The target is the RRM domain of the DNA-binding protein modulo from Drosophila melanogaster.

Target sequence: RTVVVGLIGPNITKDDLKTFFEKVAPVEAVTISSNRLMPRAFVRLASVDDIPKALKLHSTELFSRFITVRRISQ

Starting antibody Fv, with the heavy and light chains each numbered sequentially: VH: QVQLVQSGAEVKKPGASVKVSCKASGYTSTIYFMNWVRQAPGQGLEWMGHISFEDGVAWYDEKFQGRVTMTRDTSISTAYMELSRLRSDDTAVYYCARHYAYSNGGFDYWGQGTTVTVSS VL: DIQMTQSPSFLSASVGDRVTITCRASQSVYTNVAWYQQKPEKAPKRLIYKASNLQSGVPSRFSGSGSGTEFTLTISSLQPEDFATYYCQQSEGSVKTFGQGTKLEIK

A model of the two together, with the target as the first chain:
Amino acid sequence: RTVVVGLIGPNITKDDLKTFFEKVAPVEAVTISSNRLMPRAFVRLASVDDIPKALKLHSTELFSRFITVRRISQ
Amino acid sequence: QVQLVQSGAEVKKPGASVKVSCKASGYTSTIYFMNWVRQAPGQGLEWMGHISFEDGVAWYDEKFQGRVTMTRDTSISTAYMELSRLRSDDTAVYYCARHYAYSNGGFDYWGQGTTVTVSS
Amino acid sequence: DIQMTQSPSFLSASVGDRVTITCRASQSVYTNVAWYQQKPEKAPKRLIYKASNLQSGVPSRFSGSGSGTEFTLTISSLQPEDFATYYCQQSEGSVKTFGQGTKLEIK
């Protein structure tokens, strides 16, 4: 029930991502990778049934940047 | 000087597959989506899907889901679109087009187009 | 998918005319609309991005406006090289859809 978020800015916070994804589904946890050049985020949803809703945020705008969203098992 | 150069025209029979390439040059960033858009003769533009060049994440319009695969090779700055189980109404010009992820949307650079003709 | 509906589908006009092309989205796309010009046997060229921003190198007679669900492309004084087909496109959704196009012909 986790999605991988790419193309995020280097200064994005866990709270920014939580607020953004909670527009479509409840968020249980957010983890941001330590790779500052190519940061990725892992957004864990409260339910696996919410994965399709979160995927609809793929290639949508977060702080003037179009992000990617994919299933973690990909 | 950003440029997208596509592979040459293809003639295919129904049931075959086609793979079109799009090589990018003059870019200073890999933070973009490469989009594929087709245009049947006398018709409008039809978005097929895209791939994020940096992280390889692809997304397809549902009309093409199951028949299209988009990939890229970062070592040669090239994106690919493969369409399978071709039929005559897949005859079109296929374009690659860049969407820079930091800009305000839309496609700023387009390839020259690749004509794919599907006939028996 | 977000539908984009252009009007008119065909437009006949004279050099020097002011023309307006309208695009309606089936749901709000905010300002995430681009406009393209396409001439026969050529790739489309972006004119306007994010509803109202003029692409570098595009003549100032082209302008865009709108937000939400209604958008317009305006050519203030039509020139001979402007006879082409014009498309709007939304980039708000994950699927990036185009309007059906507006063919602008010489009267």

All structures and changes in binding described here are computed predictions, not lab measurements.

## Trial 1: light E92F/S94N

Light E92F/S94N, in CDR-L3, ranks better than the start and becomes the current lead. Light Ser94 hydrogen bonds to the target backbone at Lys56 and His58, whereas the asparagine rests against Lys56. Light Glu92 only grazes target Ser59 and Thr60, and the phenylalanine just brushes Thr60. These contacts don't explain the gain, and neither mutation can be credited alone.

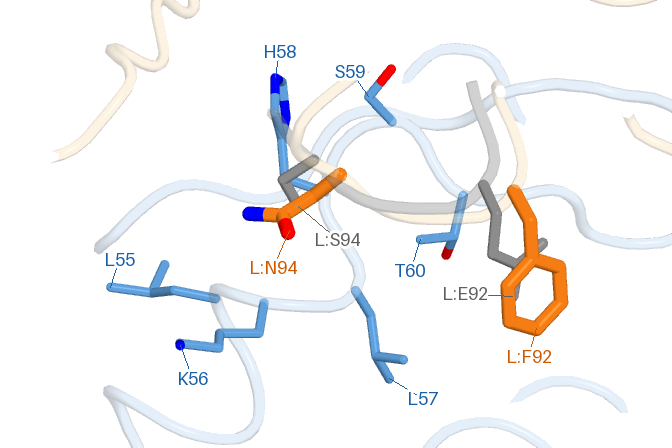
Light E92F/S94N beside target Lys56, His58, Ser59 and Thr60, with old side chains in gray, new ones in orange and target residues in blue. These views use one predicted model apiece and draw its polar contacts as dashes; the text follows the consensus of the predictions, so the two can differ.

## Trial 2: heavy D55S/G105W

With heavy D55S/G105W, predicted affinity falls sharply. In the lead, heavy Asp55 in CDR-H2 lies against target Thr68 and hydrogen bonds to it, while heavy Gly105 in CDR-H3 has no consistent target contact. The variant cannot be placed reliably on the target. Serine may be too short to reach Thr68, or tryptophan too large for the loop.

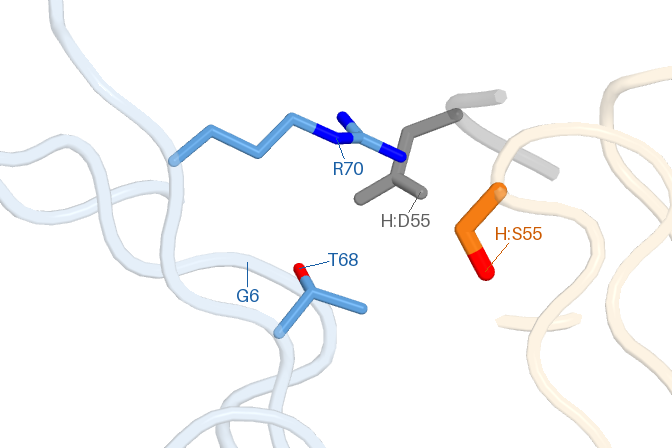
Heavy D55S with target Gly6, Thr68 and Arg70.

## Trial 3: heavy F33Y/W59S

Heavy F33Y/W59S scores far below the current lead. Heavy Phe33 in CDR-H1 normally nestles among target Leu7, Ser59, Phe66 and Thr68, and heavy Trp59 in CDR-H2 covers target Leu55 and His58. No dependable bound structure emerges, so the cause is a guess: tyrosine may push a hydroxyl into a snug site, and serine gives up a broad aromatic surface.

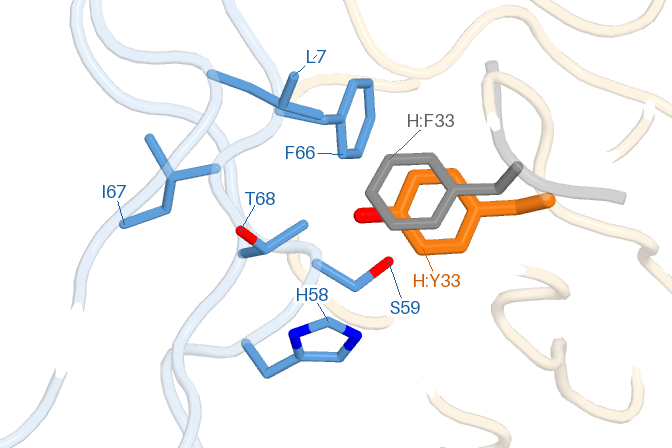
Heavy F33Y among target Leu7, Ser59, Phe66 and Thr68.

## Trial 4: heavy H50N

Heavy H50N, in CDR-H2, ranks worse than the lead. Heavy His50 hydrogen bonds to target His58, and the smaller asparagine bonds to target Ser59 instead. Hydrogen bonds are not interchangeable, and here the original partner, or the way the histidine ring fills the space, seems to matter.

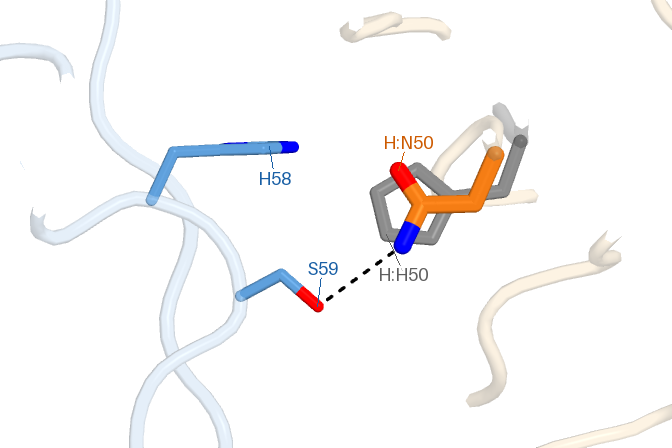
Heavy H50N next to target His58 and Ser59.

## Trial 5: heavy H50E

Heavy H50E is predicted to destabilize the complex. Glutamate also trades target His58 for Ser59. Nearby, heavy Val57 loses its contact with target Thr68, and heavy Trp59 comes away from target Leu55, which suggests that CDR-H2 sits less snugly. A new salt bridge between heavy Asp55 and target Arg70 does not make up the difference.

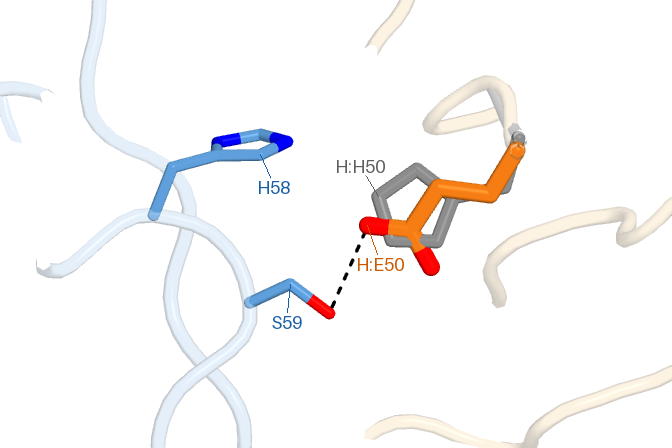
Heavy H50E next to target His58 and Ser59.

## Trial 6: heavy A101Y, light N94G

Combining heavy A101Y with light N94G drops the design far below the lead. Heavy Ala101 in CDR-H3 normally forms a backbone-to-backbone hydrogen bond with target Phe66, and light Asn94 leans on target Lys56. The variant's binding mode is too uncertain to read. A tyrosine could crowd the close backbone pairing, while glycine removes a side chain and may loosen CDR-L3.

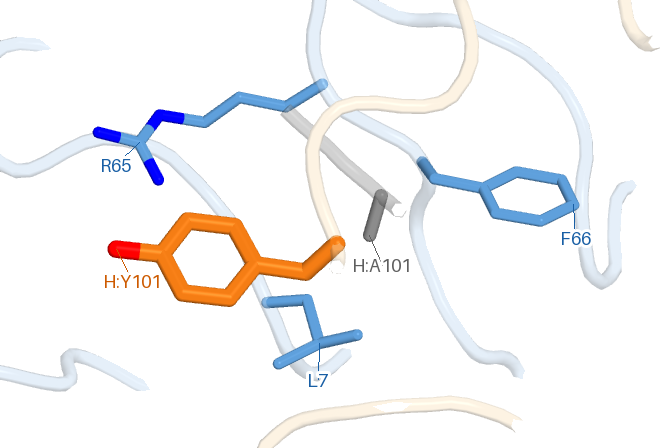
Heavy A101Y with target Leu7, Arg65 and Phe66.

## Trial 7: heavy H50E/W59Y

Predicted affinity falls with heavy H50E/W59Y. The glutamate again bonds to target Ser59 in place of His58. Where heavy Trp59 lies against target Leu55 and His58, the smaller tyrosine only skims them and Lys56, and heavy Glu54 loses touch with target Met38. Since H50E alone already ranks worse, the tyrosine's share of the loss is unclear.

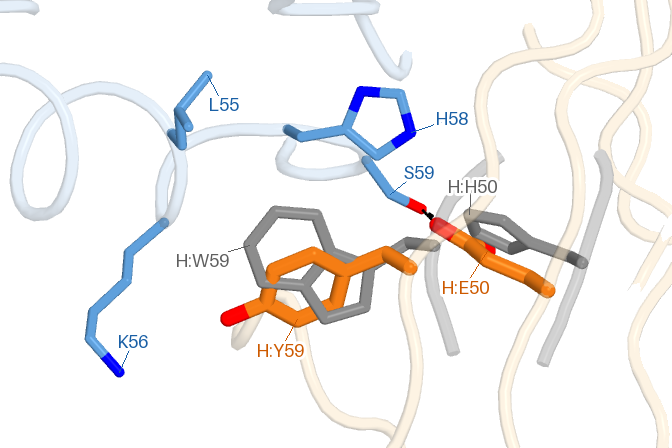
Heavy H50E/W59Y beside target Leu55, Lys56, His58 and Ser59.

## Trial 8: heavy H50E, light N94S

Heavy H50E paired with light N94S scores below the lead. The restored serine hydrogen bonds to the backbone of target Lys56, replacing the asparagine's packing. The glutamate makes the same switch from target His58 to Ser59, and heavy Val57 again parts from target Thr68. The extra light-chain bond does not rescue H50E.

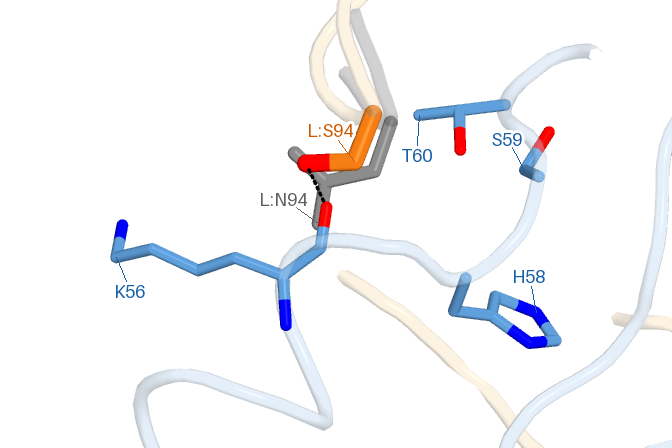
Light N94S with target Lys56, His58, Ser59 and Thr60.

## Trial 9: heavy G105F

Heavy G105F ranks far worse than the lead, and no convincing docked arrangement results. Heavy Gly105 makes no lasting contact with the target, so the damage is probably indirect: CDR-H3 may need glycine's small size or backbone freedom. By the same logic, the tryptophan alone could account for trial 2, though that does not clear D55S.

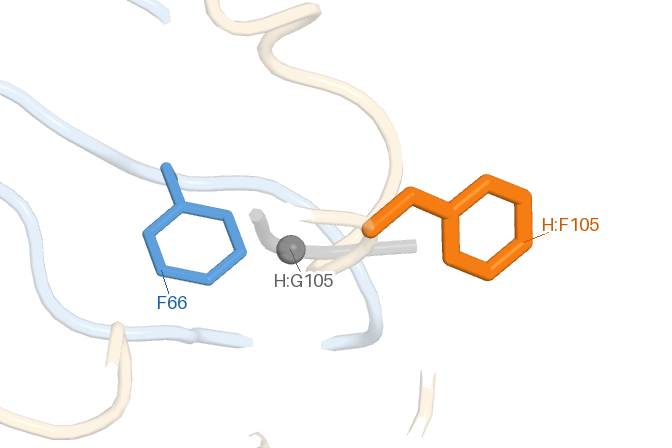
Heavy G105F near target Phe66.

## Trial 10: heavy H99F

With heavy H99F, predicted affinity rises, and this variant becomes the current lead. Both the old and new CDR-H3 side chains sit against target Phe66. The partner is unchanged, so the likely gain is a better chemical match: phenylalanine offers a nonpolar ring, without histidine's nitrogens that must shed water on burial.

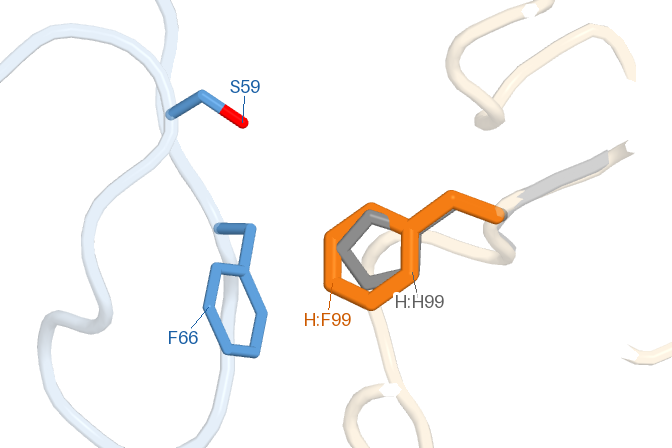
Heavy H99F beside target Ser59 and Phe66.

## Trial 11: heavy I31E, light N94S

Heavy I31E together with light N94S ranks worse than the new lead. In CDR-H1, the glutamate keeps the isoleucine's contact with target Leu7 and adds a salt bridge to target Arg65. The serine exchanges packing on target Lys56 for hydrogen bonds to the backbone of Lys56 and His58. A charge beside a leucine may cost more than these bonds return, but the two mutations are not separated.

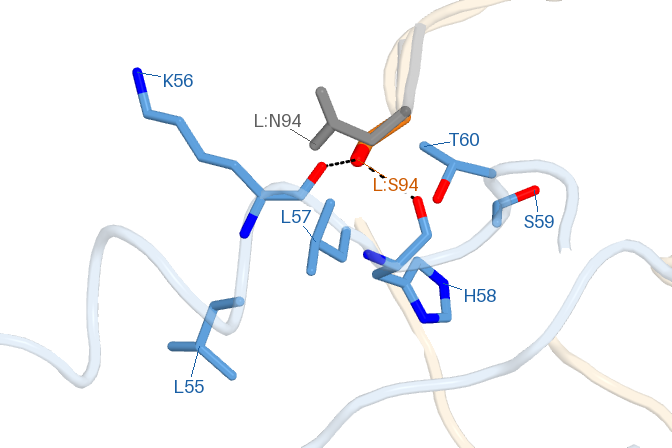
Light N94S alongside the target stretch from Leu55 to Thr60.

## Trial 12: heavy Y100P/Y102T

Heavy Y100P/Y102T is predicted to stabilize the complex and is carried forward as the current lead. Neither tyrosine nor proline at heavy position 100 steadily engages the target. Heavy Thr102 still rests on target Arg65 but lacks the tyrosine's hydrogen bond to it, so the contacts don't account for the gain. Proline might hold CDR-H3 in a suitable shape, although either mutation could be responsible.

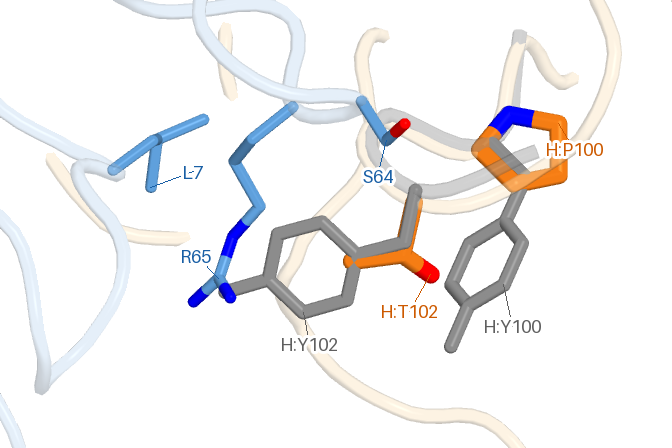
Heavy Y100P/Y102T with target Leu7, Ser64 and Arg65.

## Trial 13: heavy S52V

Heavy S52V, in CDR-H2, scores below the lead. The serine hardly reaches target Leu7 and Thr68, while valine presses on Thr68. Heavy Asp55 loses its hydrogen bond and packing there and forms a salt bridge with target Arg70, and heavy Val57 leaves target His58.

Heavy Glu54 also gains a salt bridge to target Arg40, and heavy Trp59 a hydrogen bond to target His58. The branched valine seems to displace its neighbors from contacts worth more than the new ones.

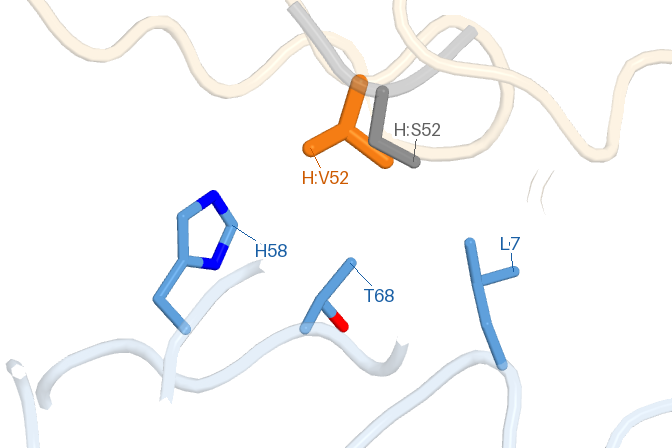
Heavy S52V among target Leu7, His58 and Thr68.

## Trial 14: light K96R

Light K96R leaves predicted affinity about level, so the lead keeps its lysine. Light Lys96 in CDR-L3 hydrogen bonds to both the backbone and side chain of target Ser59. Arginine retains only the backbone bond, while the backbone of light Asn94 picks up a bond to Ser59, which may compensate.

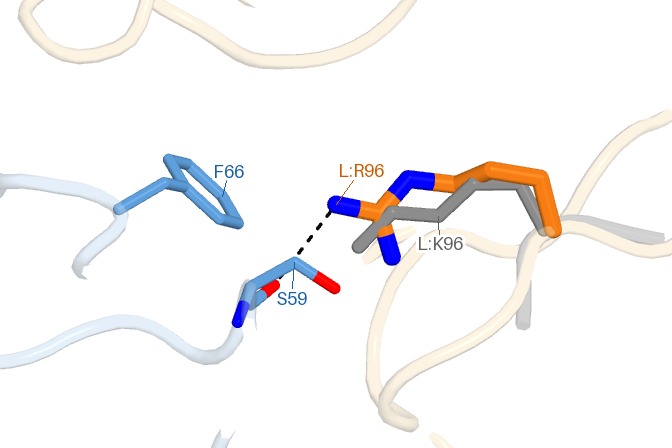
Light K96R with target Ser59 and Phe66.

## Trial 15: heavy H50E

Heavy H50E, now made on the lead with the altered CDR-H3, ranks far worse. The hydrogen bond moves from target His58 to Ser59 once more, and light Asn94 gains one to the backbone of target Lys56. The preference for histidine holds in both backgrounds, but the contacts don't show why the penalty is larger here.

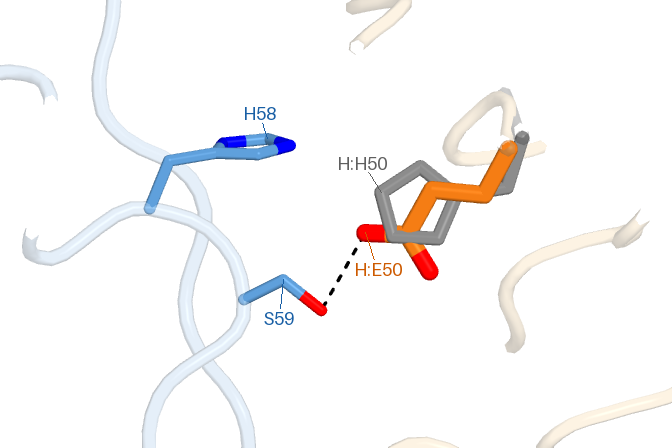
Heavy H50E beside target His58 and Ser59.

## Trial 16: heavy S103R

Heavy S103R scores about the same as the lead and is not kept. Serine and arginine alike make only glancing contact with target Phe66. This CDR-H3 position probably lies at the rim, where a long charged side chain can stay in solvent.

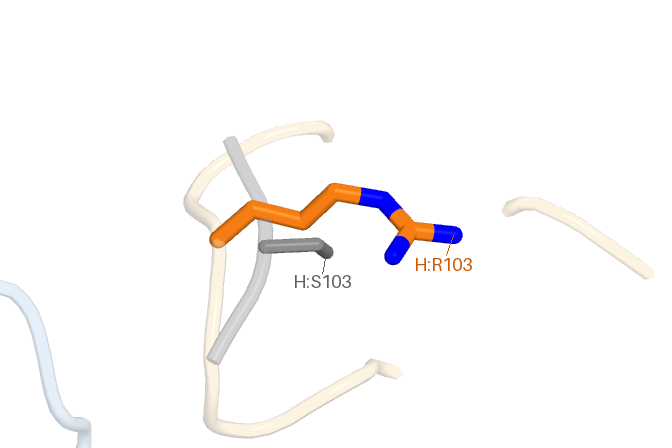
Heavy S103R, with no target residue close enough to be drawn.

## What the predictions favor

The best design is the one from trial 12, carrying light E92F/S94N and heavy H99F/Y100P/Y102T. It ranks far better than the start, and its interface is modelled with confidence.

Final sequence: VH: QVQLVQSGAEVKKPGASVKVSCKASGYTSTIYFMNWVRQAPGQGLEWMGHISFEDGVAWYDEKFQGRVTMTRDTSISTAYMELSRLRSDDTAVYYCARFPATSNGGFDYWGQGTTVTVSS VL: DIQMTQSPSFLSASVGDRVTITCRASQSVYTNVAWYQQKPEKAPKRLIYKASNLQSGVPSRFSGSGSGTEFTLTISSLQPEDFATYYCQQSFGNVKTFGQGTKLEIK

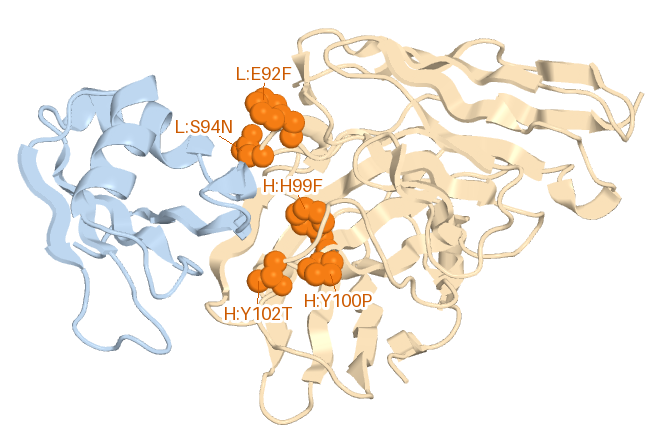
The whole final complex, with the target in pale blue, the binder in pale orange and side chains that differ from the start as orange spheres.

The predictions favor nonpolar cover for the target's hydrophobic residues: heavy Phe33 and Phe99 on target Phe66, heavy Ile31 and Phe33 on target Leu7, and heavy Trp59 across target Leu55 and His58. Of these, only position 99 is tested alone. Heavy Val57 extends the packing over target His58, Thr68 and Arg70, and heavy Thr102 over target Arg65.

The favored polar contacts are specific, most clearly heavy His50 with target His58. Heavy Asp55 bonds to target Thr68, the small heavy Ala101 pairs backbones with target Phe66, and either lysine or arginine at light 96 serves target Ser59. The final model also has an untested salt bridge from light Lys50 to target Glu61. Keep light Phe92/Asn94 and heavy Pro100/Thr102 as pairs, since their predicted gains come that way.

The predictions argue against a large aromatic in place of heavy Gly105, valine at heavy Ser52, and asparagine or glutamate at heavy His50. They also discourage chasing salt bridges at the expense of the existing fit, as every trial in which one is gained ranks below its lead.